# Fitting a nanobody to a fish CARD protein

The target was a CARD domain-containing protein from the fish family Serrasalmidae, and the sequence used may be just one domain of it.

Target sequence: MVSYLISCCLQSKVFAPKNFVDSIRDQLIQRVSLVMPLADVLKSKEMLQKEAYAIIKAEKTPQDKMRALYDALDTEGRAAKAAFYEALKDQNPHLVKELVNGKIMRNWGQDSACYRKQMLK

Starting nanobody: QVQLQESGGGLEQPGGSLRLSCATSGVISDIALIGWYRQAPGKQRELVATFSYDGRTKYADFVEGRFTISRDNAKNTVYLQMNGLRPEDTAVYYCHAMRVDLDTLEILQYWGQGTQVTVSS

Structure prediction before any mutation:
């Protein structure tokens, strides 16, 4: 017997770290004050080139540091974004929890028509 | 792991009231979304009401202001106060919870066993 009949399409979703990291860019720009500790972790893991690290360090505001960090992440790709997610979770755990929960709330509440398709399986 | 136990169902007359309870065995602060679904015989399971991690509530249109979802964090319990009951509210009511595993970014969903609500015609 299927005791977990799901009436919401969210059961078919798995957050990939890259997709989540991309989706929260604007929130991180506005809400993260200490960007260099995140960049330090990425550099130590060889996920950030020396030139990109220097650019981030040279920026004058946390917002511009985060913008520069995202530019580097977009260049480095999926593995760097996964490492960034781990660093973000370690250094800003309450923020990560809030942003993750916000994504579930938004997606689930807006996609009510999707649950009819689940019942056809 | 979260376990959900519903109670409070029963037989009522039209216009009557019932209060459903959903006791959770897990840490309720980790739950992104918790709420109530219902399923009448021969019909698909449908959303009734949700309570989000940040305190926001959402109701299906058919509720028409008759039901109120609430949460008691100290007791790890979510309630559905059902007023103005109608024969079409007859269904099995299920508690449902969602959280995300922050390490894997997987959506985890949990269902109770259901409690029968019957409104005589």
């Amino acid at each position: 017997m299927v005791s977990y009949l799901i009436s919401c399409c969210l059961q078919s979703k798995v957050f990939a770290p890259k997709n989540f990291v991309d989706s929260i860019r604007d929130q991180l720009i506005q809400r993260v004050s200490l960007v260099m500790p995140l960049a330090d972790v990425l550099k130590s893991k060889e996920m950030l080139q020396k030139e990109a690290y220097a650019i981030i360090k040279a920026e004058k505001t946390p917002q511009d540091k985060m913008r520069a960090l995202y530019d580097a992440l977009d260049t480095e790709g999926r593995a760097a974004k996964a490492a960034f997610y781990e660093a973000l979770k370690d250094q800003n755990p309450h923020l990560v929890k809030e942003l993750v929960n916000g994504k579930i709330m938004r997606n689930w509440g807006q996609d009510s028509a999707c649950y009819r398709k689940q019942m056809l399986k | 792991q979260v376990q959900l136990q519903e109670s409070g169902g029963g037989l009522e007359q039209p216009g009557g009231s019932l209060r459903l309870s959903c006791a959770t065995s897990g840490v309720i602060s980790d739950i992104a979304l918790i709420g109530w679904y219902r399923q009448a015989p021969g019909k698909q399971r449908e959303l009734v009401a949700t309570f989000s991690y940040d305190g926001r509530t959402k109701y299906a249109d058919f509720v028409e202001g008759r039901f109120t979802i609430s949460r008691d964090n100290a007791k790890n319990t979510v309630y559905l106060q059902m007023n103005g009951l109608r024969p079409e509210d007859t269904a099995v009511y299920y508690c449902h919870a969602m959280r995300v595993d922050l390490d894997t970014l997987e959506i985890l969903q949990y269902w109770g066993q259901g409690t029968q609500v019957t409104v005589s015609s």

The site was mostly helical. It offered nonpolar and aromatic side chains, including L10, F15, Y85, I104, M105 and W108, alongside polar Q11 and N101 and positively charged K89 and K97.

All structures and binding effects described here were computed, and none has been checked by experiment. Numbering runs sequentially along each chain, without an antibody scheme. Each design made one or two swaps in the reference, meaning the best nanobody up to that point, and every swap refers to the binder.

## Around the target's M105 and W108

The first design, A32N/Q109L, ranked lower than the starting nanobody. Binder A32 had rested against the target's N101, and asparagine made a hydrogen bond there. Position 109 went from grazing the target's I6 and L10 to lying against W108. Both new contacts looked reasonable, but the pose moved and contacts elsewhere were lost, so neither swap could be singled out.

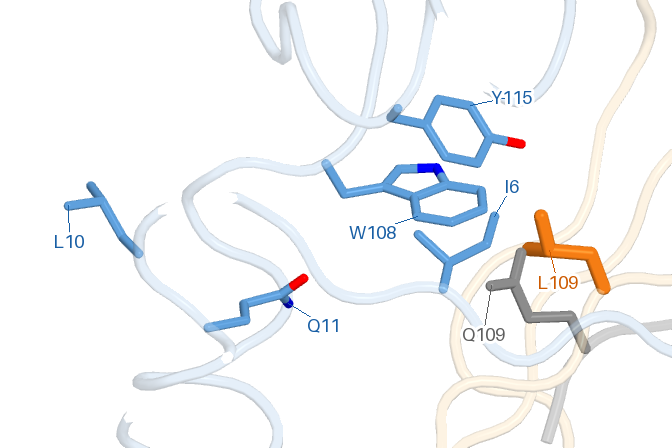
Q109L is shown near target I6, L10 and W108, with the old side chain gray, the new one orange and target residues blue. Here and below, any dashes link polar atoms that lie close in one sampled model; a bond that most other predictions lack is treated as absent in the text.

S52A, in CDR2, ranked about level with the reference, which stayed in place. Serine and alanine both lay against the target's M105. Although the binder shifted, the result suggested that the serine hydroxyl contributed little beside this nonpolar side chain.

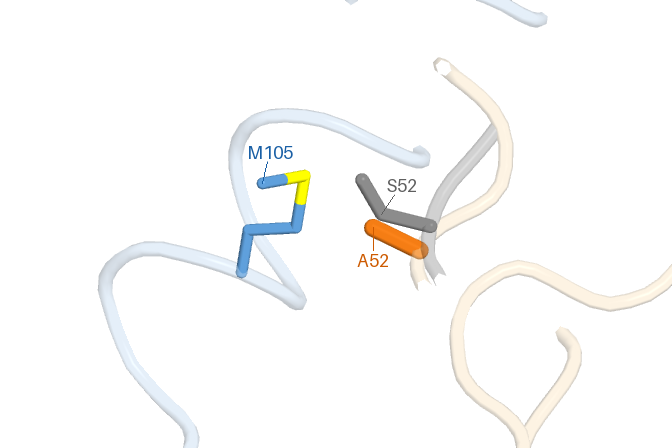
S52A is shown beside the target's M105.

## CDR3 near the target's L10 and I104

I107M was expected to make little difference. Isoleucine had sat against the target's L10 and I104, whereas methionine made a backbone-to-backbone hydrogen bond with K13. One kind of contact may have compensated for the other.

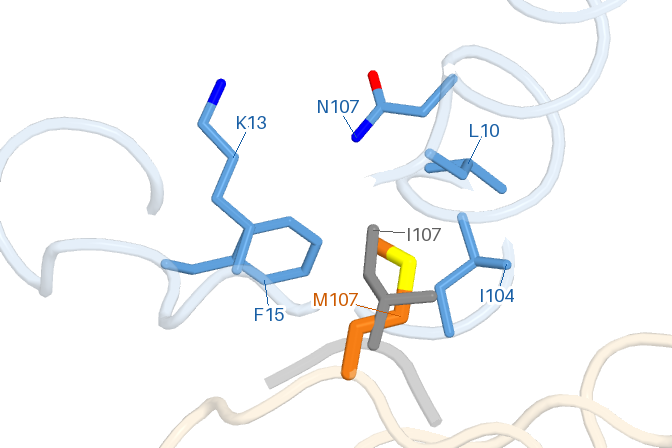
I107M appears among target L10, K13, F15 and I104.

I107P also left the ranking essentially unchanged. Proline kept the contact with the target's L10 and exchanged I104 for Q11, while binder L105 reached the target's F20. Neither swap at 107 was carried forward.

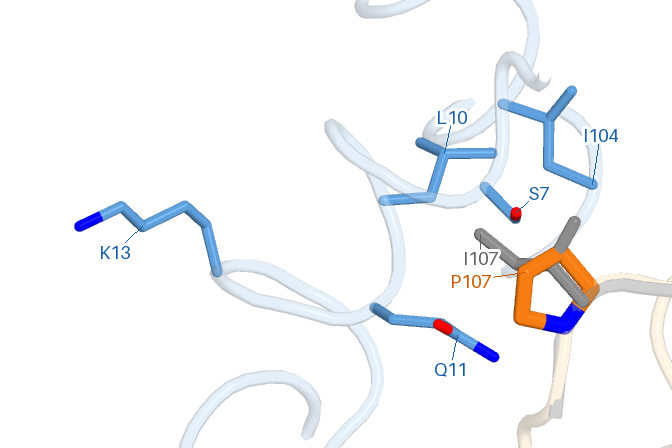
I107P appears with target L10, Q11 and I104.

## CDR1 and CDR2 along the K97 helix

The pair D30W/Y110R was expected to hurt. Binder D30 had formed a salt bridge with the target's K97, and tryptophan merely leaned on that lysine. Position 110 had no stable target contact before or after. Losing the charge pair was a plausible cost, though an indirect effect of the arginine could not be excluded.

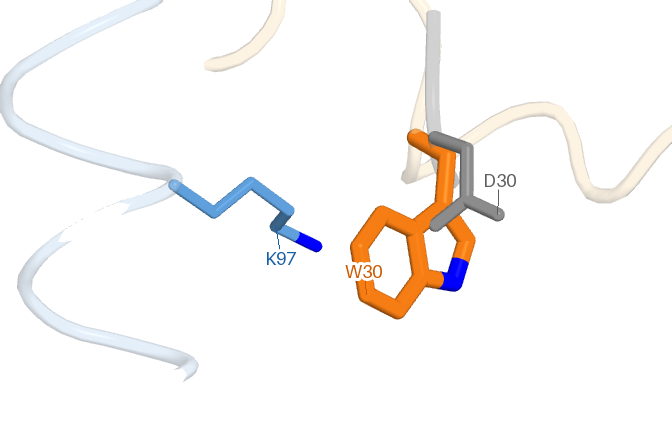
D30W is drawn next to the target's K97.

With Y53K, the design ranked lower. Tyrosine had spread across the target's E98, N101, G102 and M105; lysine only brushed K97, and the pose changed. A flexible, charged chain was probably a poor substitute for a broad ring on this helix.

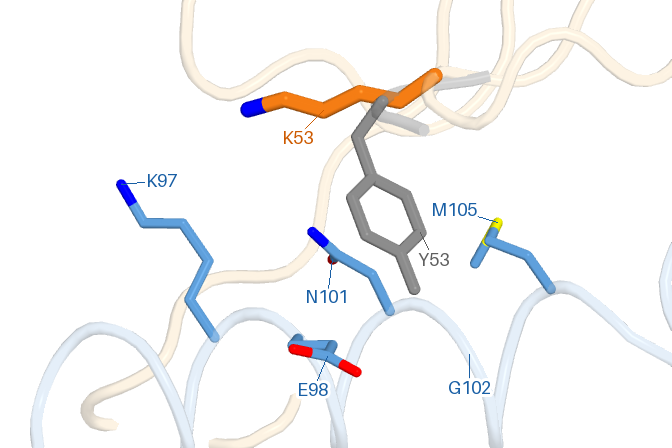
Y53K is drawn with target K97, E98, N101, G102 and M105.

## CDR3 from the target's W108 to Y85

M98V ranked higher and became the reference. Methionine had touched the target's L10 and W108, and valine kept only W108. Other binder residues gained contacts, however: L33 with the target's I104, R56 with M105, and H96 with W108. The shorter side chain may have let the surrounding surfaces settle together.

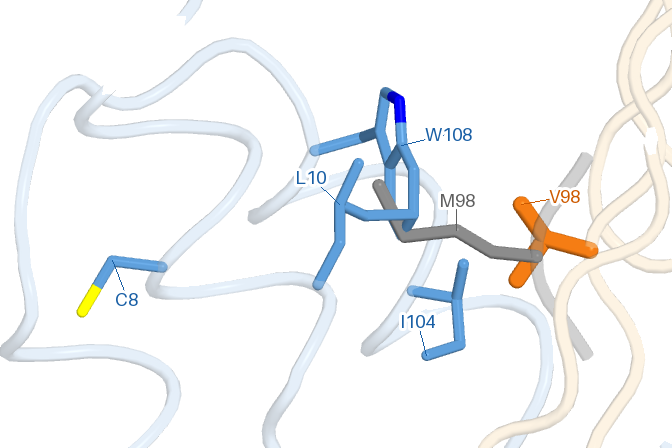
M98V is shown among target L10, I104 and W108.

I107P, tried on this new background, ranked lower. Here isoleucine lay against the target's F15 and I104 and shared a backbone hydrogen bond with K13. Proline, which has no backbone NH, lost that bond and scarcely reached either side chain. Binder L105 also lost its backbone bond to F15. A swap tolerated earlier apparently became costly once the loop sat differently.

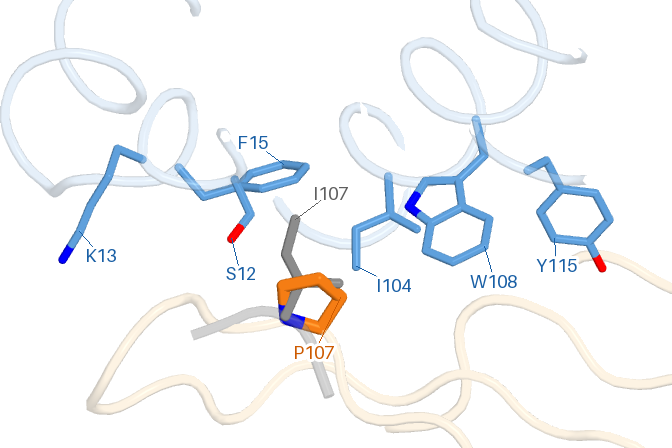
I107P is shown near target K13, F15 and I104.

L102S/L105V was expected to hurt badly. In the reference, binder L102 contacted the target's K97 and V100 and made a backbone hydrogen bond to Y85, while binder L105 covered F15, P17 and Y85. The variant yielded no reliable arrangement, so its contacts could not be read. Shrinking both leucines probably removed too much nonpolar surface, but their shares remained unknown.

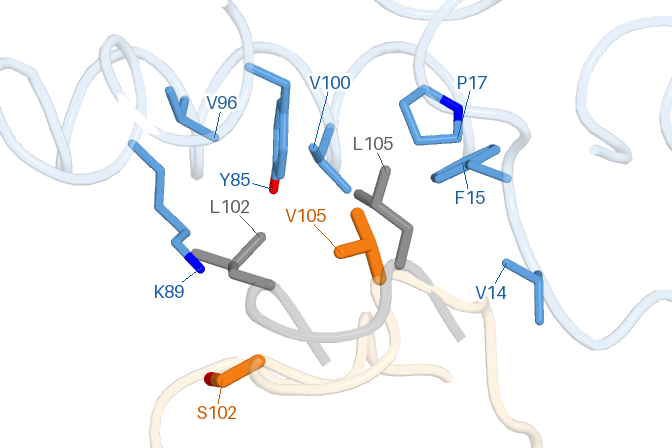
L102S/L105V is laid onto the earlier reference's pose, near target F15, P17, Y85 and V100.

E106Y/I107V came out roughly even and was not kept. Position 106 only skimmed the target's K13 with either side chain. Valine at 107 held on to the target's I104, though without the F15 contact or the K13 bond. The contacts did not explain why those losses cost so little.

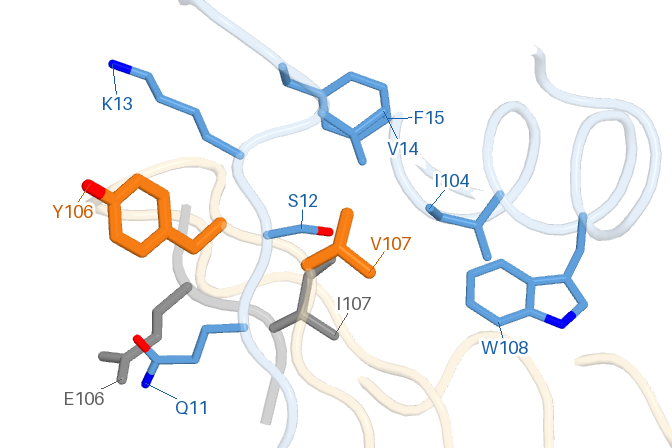
E106Y/I107V appears with target K13, V14, F15 and I104.

## CDR2 and CDR3 at the target's M105 and K89

The design carrying Y53V/V98P ranked lower. Valine at 53 retained the target's M105 but no longer covered N101 and G102. Proline at 98 still met W108, but the binder moved and its L33 and R56 came away from M105. Losing the ring, constraining the CDR3 backbone, or both could have been responsible.

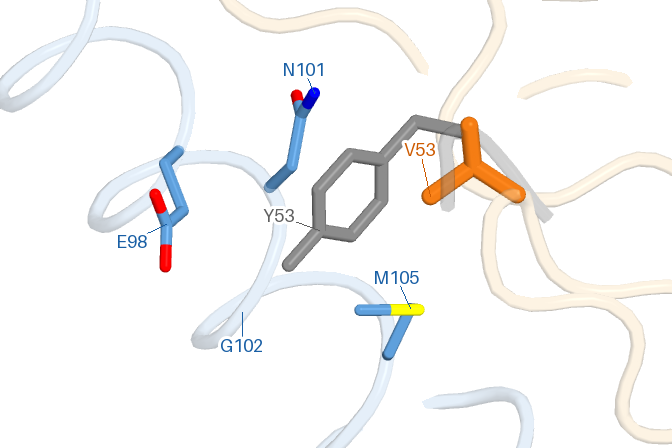
Y53V is drawn beside target N101, G102 and M105.

S52Y/D103N was expected to help, and both swaps joined M98V in the reference. Tyrosine, like serine, lay against the target's M105, but offered a larger surface of a kind that suits methionine. At 103, a salt bridge to the target's K89 became a hydrogen bond. Elsewhere, binder W111 gained the target's L10 and binder L33 lost M105. This comparison could not divide the credit.

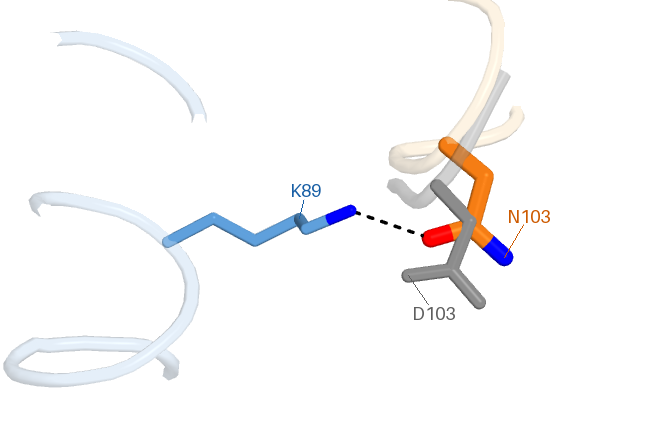
D103N is drawn beside the target's K89.

## CDR3 beside the target's Q11

E106Q ranked higher and was carried forward. Glutamate had rested on the target's V14, whereas glutamine only grazed Q11. The binder repositioned, giving up backbone bonds to the target's F15 and K13. In exchange, binder L105 made a backbone hydrogen bond to Q11, V98 reached I104, and framework R45 reached M1. The predicted benefit probably came from this wider rearrangement.

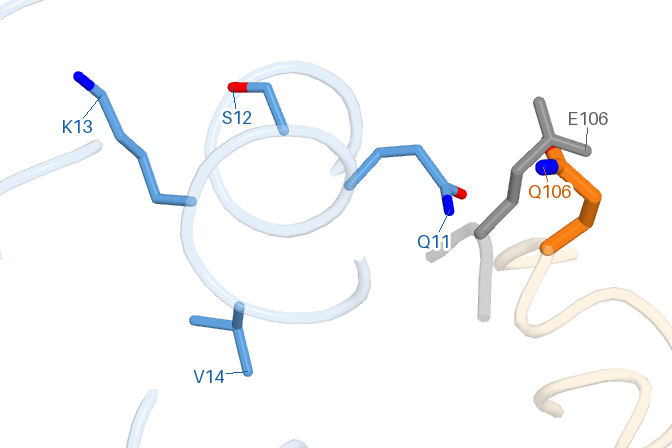
E106Q is shown with target Q11, S12, K13 and V14.

Q106T, at the same position, was expected to hurt. A faint contact with the target's Q11 gave way to an equally faint one with K13. The pose shifted again, taking binder L33 and V98 off the target's I104 and binder R45 off M1. Position 106 thus seemed to influence how the binder sat while making little contact itself.

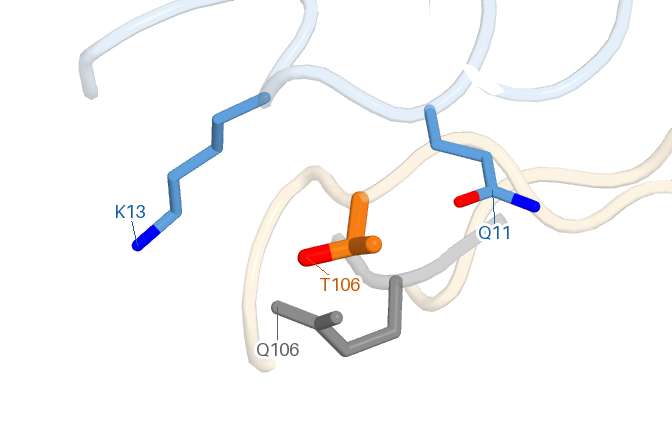
Q106T is shown with target Q11 and K13.

## The loops around the target's K97, F15 and M105

S29F/Y53R ranked far lower. Binder S29 had hardly reached the target's K97, and phenylalanine found no lasting partner. Arginine at 53 still touched the target's N101 and M105, but lost G102 and brought positive charge close to K97. Binder Q109 also lost a hydrogen bond to the target's S3. Repulsion was a plausible contributor, consistent with Y53K, though the arginine was never tested alone.

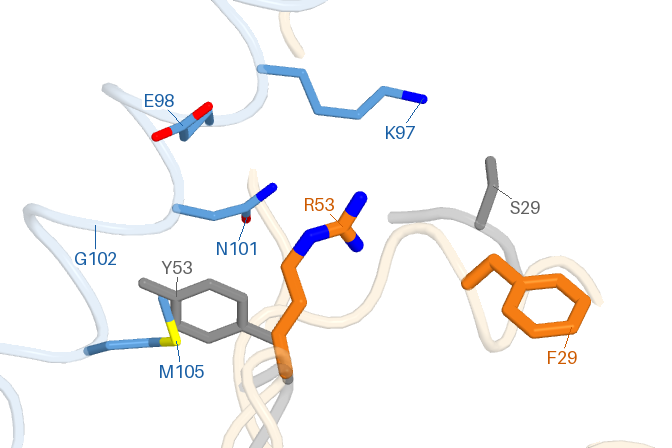
S29F/Y53R appears near target K97, N101, G102 and M105.

S29W/L105I was expected to hurt. Tryptophan at 29 made only glancing contact with the target's K97 and N101. Isoleucine at 105 kept the backbone bond to the target's Q11 and the contacts with F15 and Y85, but lost P17 and F20. Leucine's branching may have fitted this patch better, although the tryptophan could also have mattered.

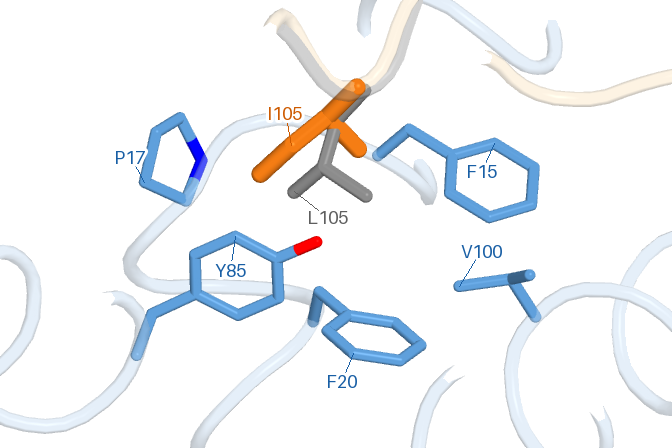
L105I appears among target F15, P17, F20 and Y85.

With D30E/Y52Q, the design ranked much lower. Glutamate at 30 contacted the target's K97 more fully than aspartate did in this reference, and glutamine at 52 still met M105. Yet the pose moved, separating binder R45, Y53 and R56 from the target's M1, G102 and M105, respectively. Losing the aromatic ring was one possible cause, inseparable here from D30E.

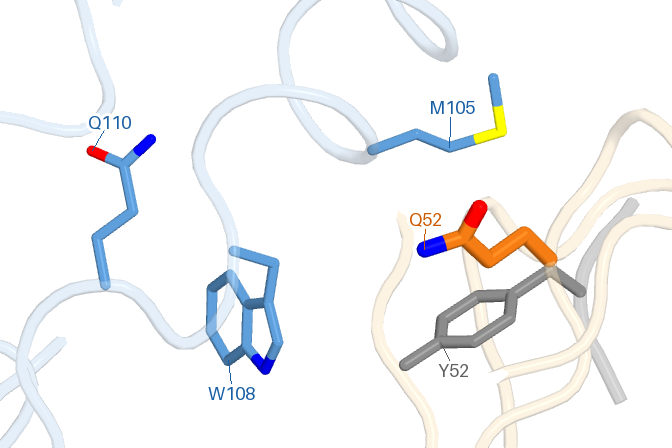
Y52Q is drawn with target M105, W108 and Q110.

Y52A, made alone, ranked lower. Alanine still touched the target's M105, but the binder shifted. Despite some new contacts, binder R45 lost the target's M1, and binder L105 lost both F20 and its bond to Q11. This comparison isolated the value of tyrosine over alanine, and suggested that its bulk helped position even distant parts of the interface.

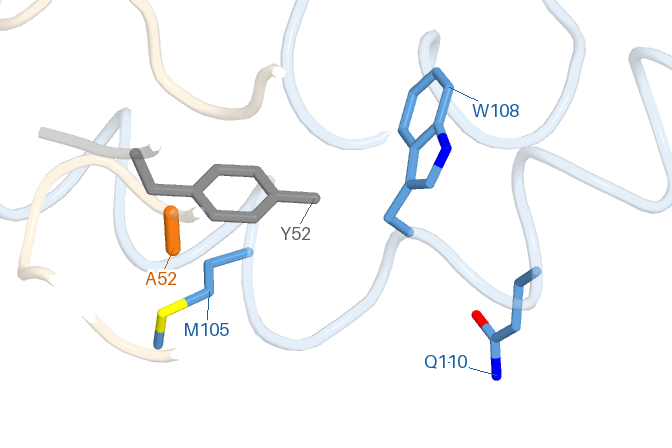
Y52A is drawn with target M105, W108 and Q110.

## The whole interface

The best design combined S52Y/M98V/D103N/E106Q. It ranked far higher than the starting nanobody, and its interface was predicted with confidence.

Final sequence: QVQLQESGGGLEQPGGSLRLSCATSGVISDIALIGWYRQAPGKQRELVATFYYDGRTKYADFVEGRFTISRDNAKNTVYLQMNGLRPEDTAVYYCHAVRVDLNTLQILQYWGQGTQVTVSS

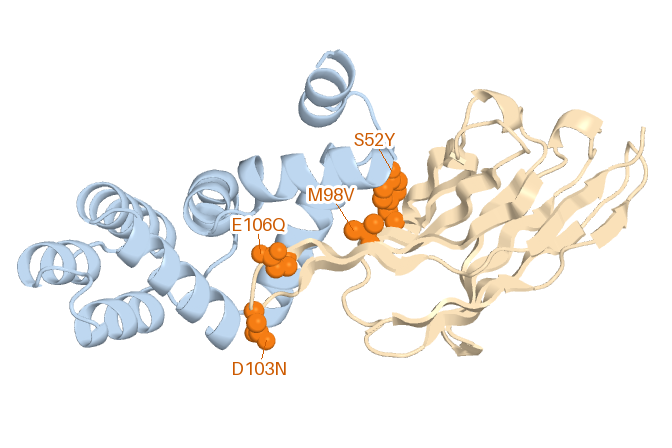
The final complex is shown with the target pale blue, the binder pale orange and the side chains that differ from the start as orange spheres.

So what did this target want from a binder? In CDR2, the predictions favored tyrosines at 52 and 53, the first against the target's M105 and the second across N101, G102 and M105. In CDR3, they favored a compact valine at 98 against the target's I104 and W108. They also favored keeping the leucines at 102 and 105, which both met the target's Y85, with L105 extending over F15, P17 and F20.

Among the polar positions, glutamine was preferred to glutamate or threonine at 106. Asparagine at 103 was compatible with the target's K89, although its own benefit was never isolated. Position 107 accepted several nonpolar side chains, depending on the background, with isoleucine retained.

The predictions argued against positive charge at 53 near the target's K97, removing either CDR2 ring, shrinking the two CDR3 leucines together, and placing proline at 107 once valine occupied 98. Designs with large aromatics at 29 or 30 also ranked lower, though each carried a second swap.